# Fitting a nanobody to a helical patch on a DUF2489 protein

A phenylalanine sits near the N terminus of the target, a DUF2489 domain-containing protein from Chryseobacterium. The mostly helical site around it mixes leucines and other aromatic residues with lysines and arginines.

Target sequence, possibly one domain of the protein: MNKFDELKRNRFIKKLRSNAIAITTNQIQIHSGYFKMNYLIGRINDIKSLDNIDLDIFKKYYNEIQFHPIGEERKLYNKEYLKKLDSKLELIDKKYKALLNEKCKEIIEKFKDIKDFC

Starting nanobody: QVQLQESGGGLVQAGGSLRLSCAASGYTSNIYIRAWYRQAPGKEREFVAAIEEKGSTYYADSVKGRFTISRDNAKNTVYLQMNSLKPEDTAVYYCAAAAGYEGVFYDYWGQGTQVTVSS

The structures and every effect on binding described here come from computational predictions, not measurements. Residues are numbered sequentially along each chain, without an antibody numbering scheme. Each mutant is made from the running best and compared with it, beginning with the starting nanobody, which the model cannot place reliably on the target.

## The three binding loops

The first mutant carries Y58L in CDR2, and the modelled interaction gets weaker. Leucine keeps the position hydrophobic but gives up the tyrosine's ring and hydroxyl. Neither version has a dependable placement, so no particular contact can be blamed. The binder keeps Tyr58.

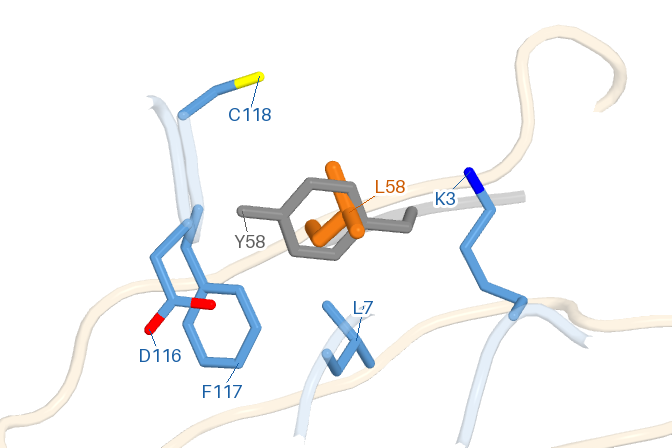
Y58L with target Lys3, Leu7 and Phe117; in the close-ups, the old side chain is gray, the new one orange and the target's residues blue. Only one of the repeated predictions is pictured each time, with dashes for its possible hydrogen bonds; the text goes by what most predictions agree on, which may be fewer bonds.

Pairing Y32D in CDR1 with Y58W is predicted to impair binding. One mutation swaps a ring for a short acid, and the other enlarges a ring. The docking remains uncertain and their effects cannot be separated, so both tyrosines stay without a structural explanation.

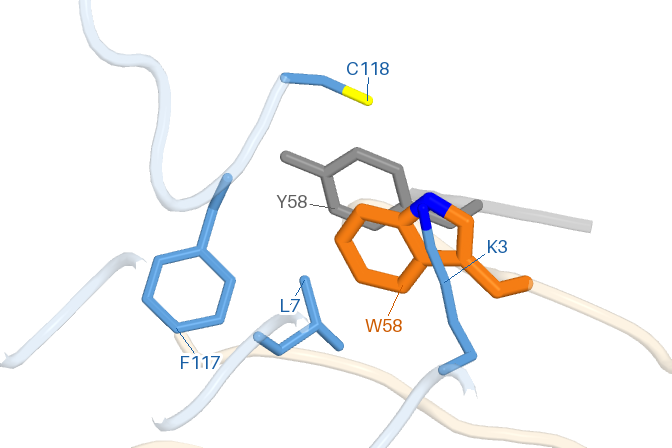
Y58W with target Lys3, Leu7, Phe117 and Cys118.

With A98V and G103M together in CDR3, computed binding goes down. Both add bulk where the loop has very small residues, and methionine also removes glycine's backbone freedom. Either could matter, but there is no trustworthy complex in which to check. Neither is kept.

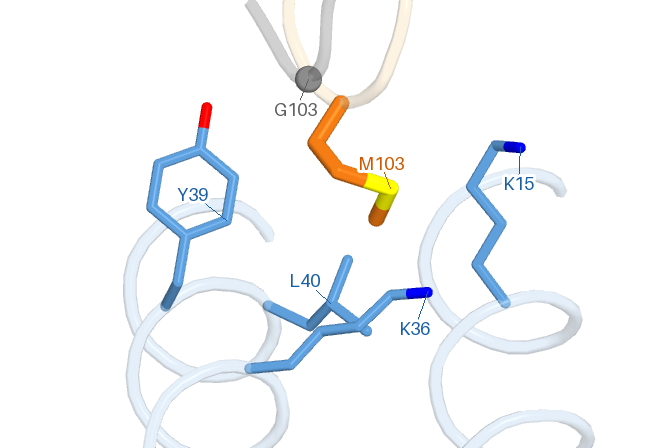
G103M with target Lys15, Lys36, Tyr39 and Leu40.

A98K alone is predicted to weaken binding. A long, positive side chain in CDR3 may be a poor match for a site already rich in positive charge, although the unsettled docking leaves that a guess. The starting nanobody remains the running best.

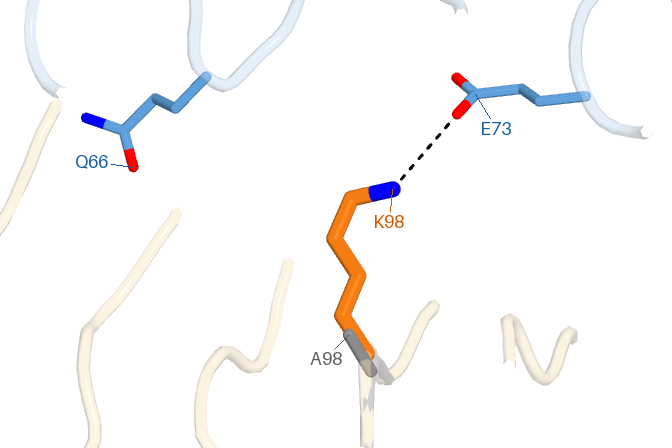
A98K with target Gln66 and Glu73, the old binder superimposed on the new pose.

E53R reverses a charge in CDR2, and the modelled interface improves. The nanobody now takes up a defined position, with its Arg53 close to target Arg11. Two positive side chains would ordinarily repel, so this contact does not explain the gain. E53R is carried forward, and the running best now has contacts that we can examine.

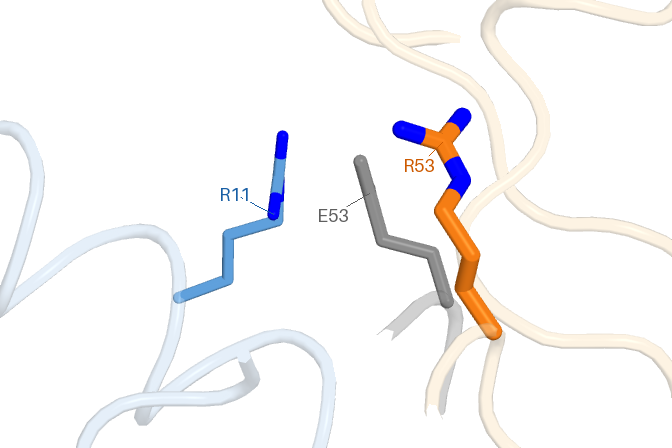
E53R beside target Arg11.

## Loop contacts along the target's helices

F105R in CDR3 makes the modelled interaction much weaker. In the running best, binder Phe105 rests against target Phe12, Tyr39 and Leu40, while its backbone hydrogen-bonds to target Tyr39 and Arg43. With arginine, the complex loses its defined arrangement. A charged group probably cannot replace a ring in this hydrophobic cluster, particularly with a target arginine nearby. Phe105 stays.

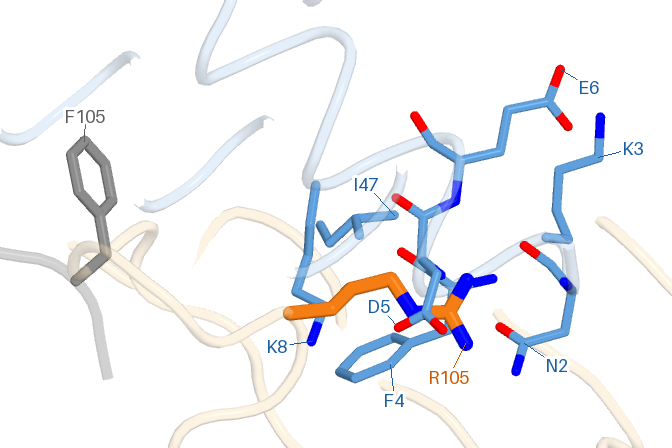
F105R overlaid on the earlier pose, with target residues including Phe4, Lys8 and Ile47.

Computed binding drops sharply with I33Y in CDR1. Binder Ile33 touches target Phe4, Leu7 and Lys8, neighbors on one face of a helix, whereas the mutant cannot be placed reliably. A compact, branched side chain seems to suit this surface better than a long, flat ring, and isoleucine is retained.

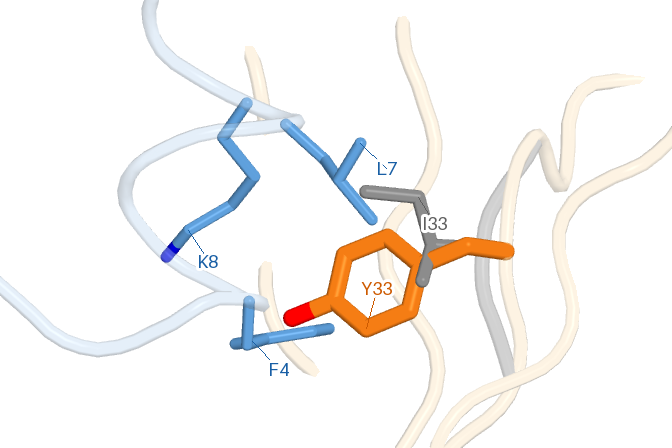
I33Y overlaid on the earlier pose, with target Phe4, Leu7 and Lys8.

Next door, Y32Q is predicted to impair binding severely. Binder Tyr32 lies against target Lys8 and Arg11, and with glutamine the docking becomes uncertain. Lysine and arginine have long hydrocarbon stems that can rest on an aromatic face, which glutamine lacks. That may account for the loss, and the mutation is dropped.

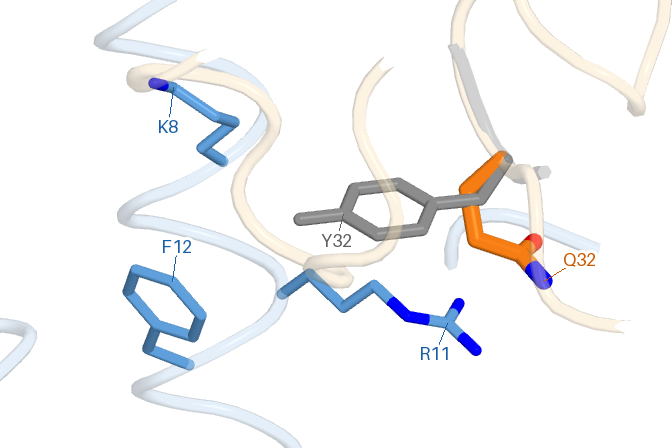
Y32Q overlaid on the earlier pose, with target Lys8, Arg11 and Phe12.

When Y58M in CDR2 is combined with D107Y in CDR3, the modelled interface deteriorates badly. Beforehand, binder Tyr58 contacts target Lys3 and Leu7, and binder Asp107 sits against target Lys8 in a salt bridge. The mutant has no settled placement. Losing either the ring or the charge pair could be costly, but this pairing cannot apportion the damage. Both original residues stay.

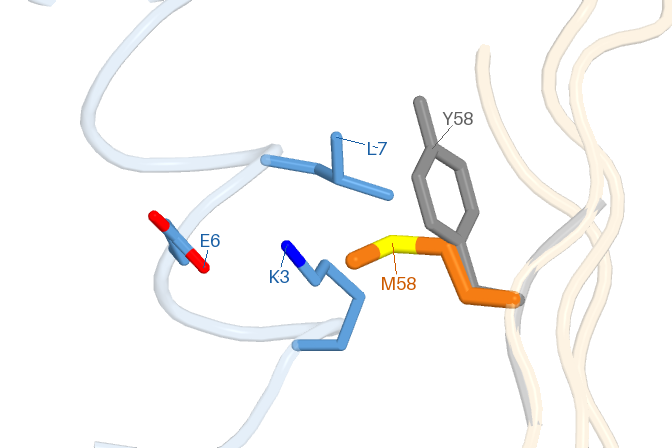
Y58M overlaid on the earlier pose, with target Lys3, Glu6 and Leu7.

Y32W sends computed binding down, though less steeply than glutamine does. The tyrosine's packing against target Lys8 and Arg11 again gives way to an uncertain complex. Aromatic character may be worth something here, but the size or hydroxyl of tyrosine appears to matter too. The running best still carries only E53R.

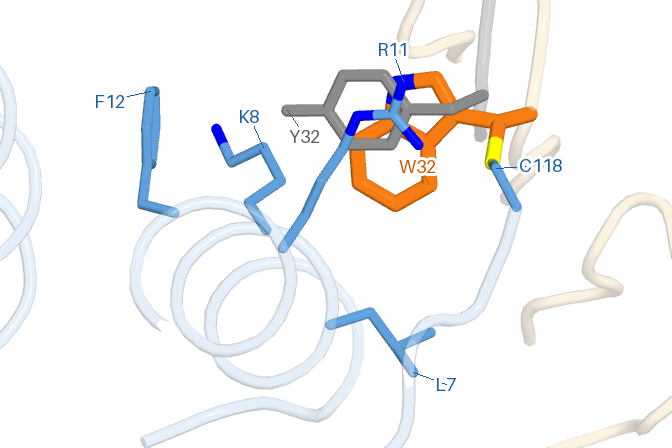
Y32W with target Leu7, Lys8, Arg11, Phe12 and Cys118.

## Around target Phe4

The next mutant combines A35V in CDR1 with A96G at the base of CDR3, and the modelled interaction gets much stronger. Binder Val35 contacts target Phe4, as the alanine does before it. Binder Ala96 only grazes that ring, and Gly96 makes no consistent target contact. Meanwhile, Trp109 in the binder's framework comes into contact with Phe4.

One reading is that adding bulk on one side and removing it on another seats the ring better in a hydrophobic pocket. Neither mutation is tested alone, so the credit belongs to the pair, and both join the running best.

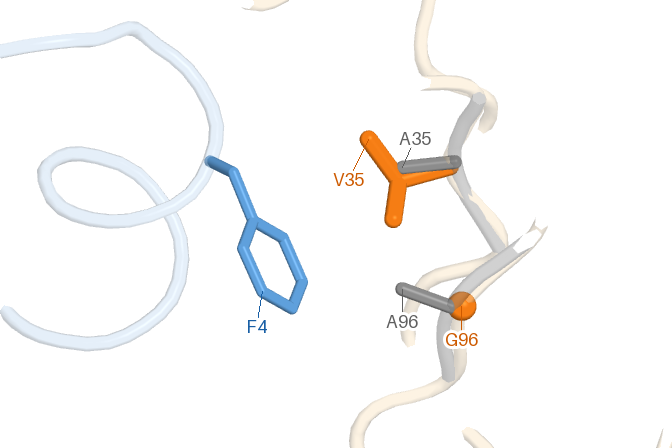
A35V and A96G around target Phe4.

A98S in CDR3 is predicted to weaken binding greatly. Serine touches target Phe4 and Lys8 just as alanine does, but farther along the loop, binder Phe105 loses its packing against target Tyr39. A hydroxyl may be costly to bury beside Phe4, and it could also shift the loop. Ala98 stays, and a preference for something small and nonpolar would also fit the earlier lysine and valine mutants.

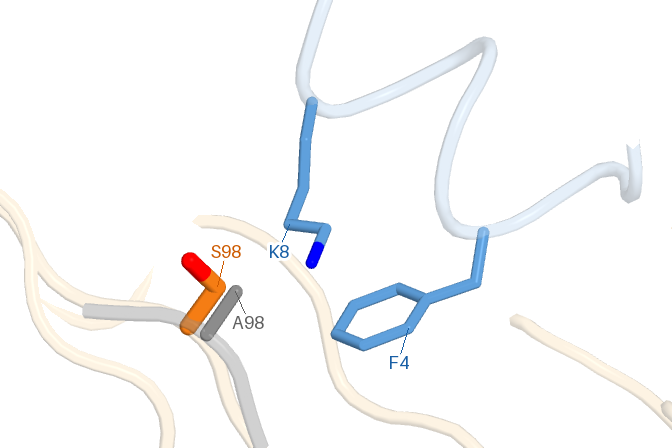
A98S with target Phe4 and Lys8.

## CDR3 beside target Arg11, Phe12 and Lys15

With V104E and F105M in CDR3, the modelled interface deteriorates. Binder position 104 only brushes target Tyr39 in either form. Met105 keeps the contact with target Phe12 and reaches target Ile47, but lacks the packing on Tyr39 and the backbone hydrogen bonds to Tyr39 and Arg43.

Other contacts shift as well. Binder Tyr37 gains a hydrogen bond to the backbone of target Phe4, binder Asp107 moves its packing from target Lys8 to Phe4, and binder Glu52 leaves target Leu7. Binder Lys54 also ends up near the similarly charged target Lys14. This suggests a less favorable seating overall, which cannot be pinned on either mutation alone. Neither is kept.

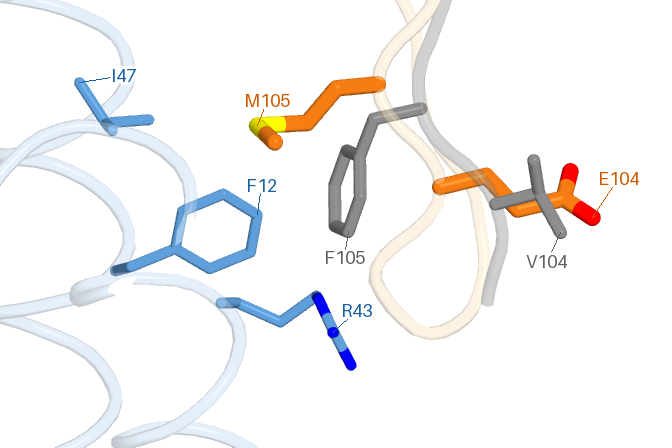
V104E and F105M with target Phe12, Arg43 and Ile47, the old binder superimposed on the new pose.

G100E, also in CDR3, is predicted to strengthen binding. Glycine has no lasting contact with the target, whereas Glu100 forms salt bridges with target Arg11 and Lys15 and lies against the latter. These two residues are about one helical turn apart, so a single acid can reach both, which is a likely source of the gain. Binder Phe47 also picks up target Phe4, and binder Phe105 picks up target Arg11. G100E is carried forward.

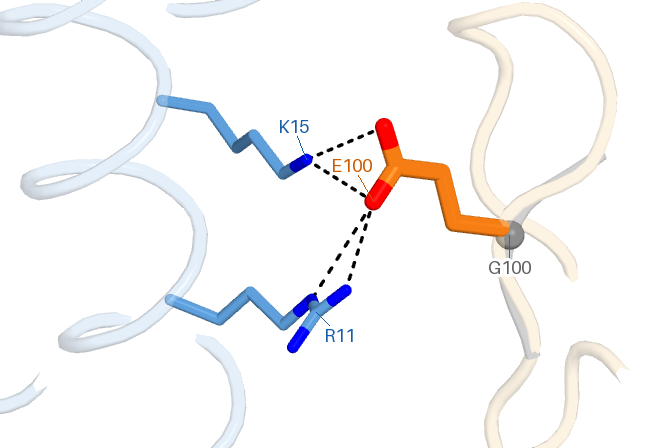
G100E with target Arg11 and Lys15.

## The Leu7 and Tyr39 sides of the target site

I33Y returns on this newer background, and computed binding falls steeply. This time the complex is defined enough to read. Binder Tyr33 still touches target Phe4 and Lys8 but lacks isoleucine's contact with Leu7. Binder Tyr32 also parts from target Lys8, and binder Glu52 from target Leu7. The larger ring appears to disturb its neighbors, so two backgrounds now support keeping Ile33.

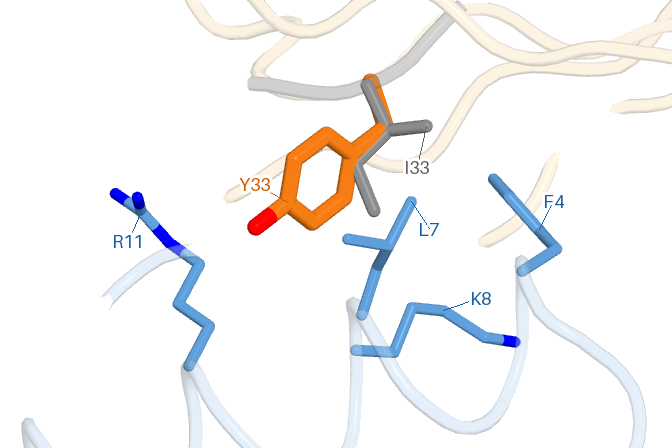
I33Y with target Phe4, Leu7, Lys8 and Arg11.

E52L in CDR2 leaves predicted binding essentially unchanged. Leucine keeps the glutamate's contact with target Leu7 and adds Phe117 and Cys118 at the target's C terminus. Binder Tyr32 and Ile33 also reach Cys118, but both lose target Lys8. The gains and losses may simply cancel, a reminder that new contacts need not make a better interface. The running best keeps Glu52.

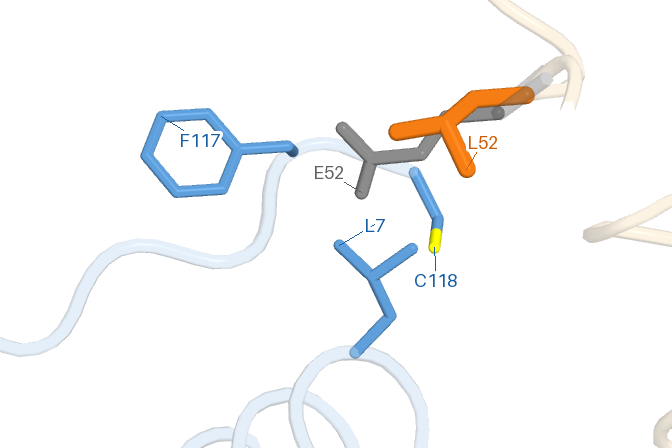
E52L with target Leu7, Phe117 and Cys118.

G103I in CDR3 makes the modelled interaction far weaker. Binder Gly103 only skims target Tyr39, while isoleucine rests against target Lys36 instead. Elsewhere, binder Phe47 loses its contact with target Phe4. The loop may need glycine's small size or flexibility, which would also fit the earlier mutant containing G103M. Glycine stays.

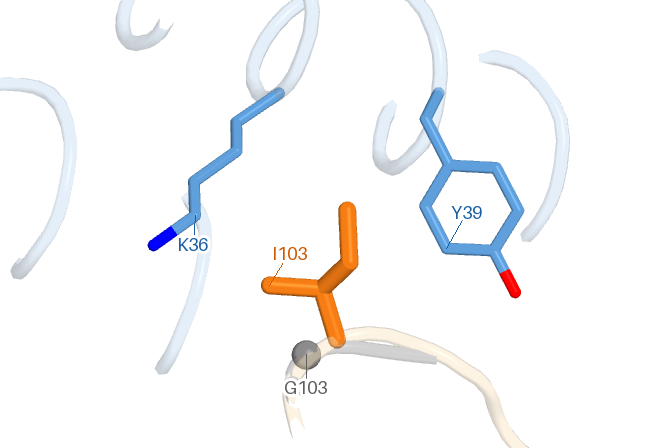
G103I with target Lys36 and Tyr39.

## The whole interface

The best design of the series carries A35V, E53R, A96G and G100E. Its predicted binding is far stronger than that of the starting nanobody, and its interface is modelled with confidence.

Final sequence: QVQLQESGGGLVQAGGSLRLSCAASGYTSNIYIRVWYRQAPGKEREFVAAIERKGSTYYADSVKGRFTISRDNAKNTVYLQMNSLKPEDTAVYYCGAAAEYEGVFYDYWGQGTQVTVSS

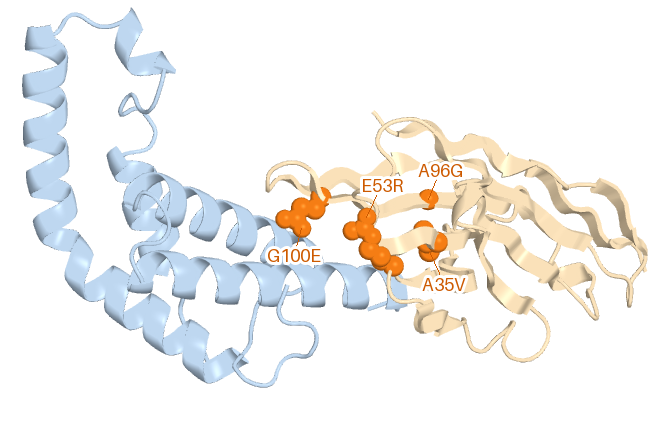
The final complex, with the target pale blue, the binder pale orange and the side chains that differ from the start as orange spheres.

The predictions favor a close-fitting hydrophobic pocket for target Phe4. Binder Ile33, Val35 and Ala98 supply compact nonpolar side chains, and framework Tyr37, Phe47 and Trp109 supply rings, with Tyr37 also hydrogen-bonding to target Asn2. Val35 is supported as a pair with Gly96. A second anchor is binder Phe105, which lies against target Arg11, Phe12, Tyr39 and Leu40 while its backbone hydrogen-bonds to Tyr39 and Arg43.

Around these anchors, the models favor acids and tyrosines facing the target's positive residues. Binder Glu100 pairs with Arg11 and Lys15, and binder Asp107 with Lys8. Binder Tyr32 covers Lys8 and Arg11, and binder Tyr58 covers Lys3 and Leu7. Binder position 53 is the exception, preferring arginine to glutamate for reasons the contacts do not reveal, while position 52 accepts glutamate or leucine.

On the binder, the predictions argue against a bulky ring at 33, a polar or larger residue at 98, added bulk at 103, and replacing the rings at 32, 58 or 105.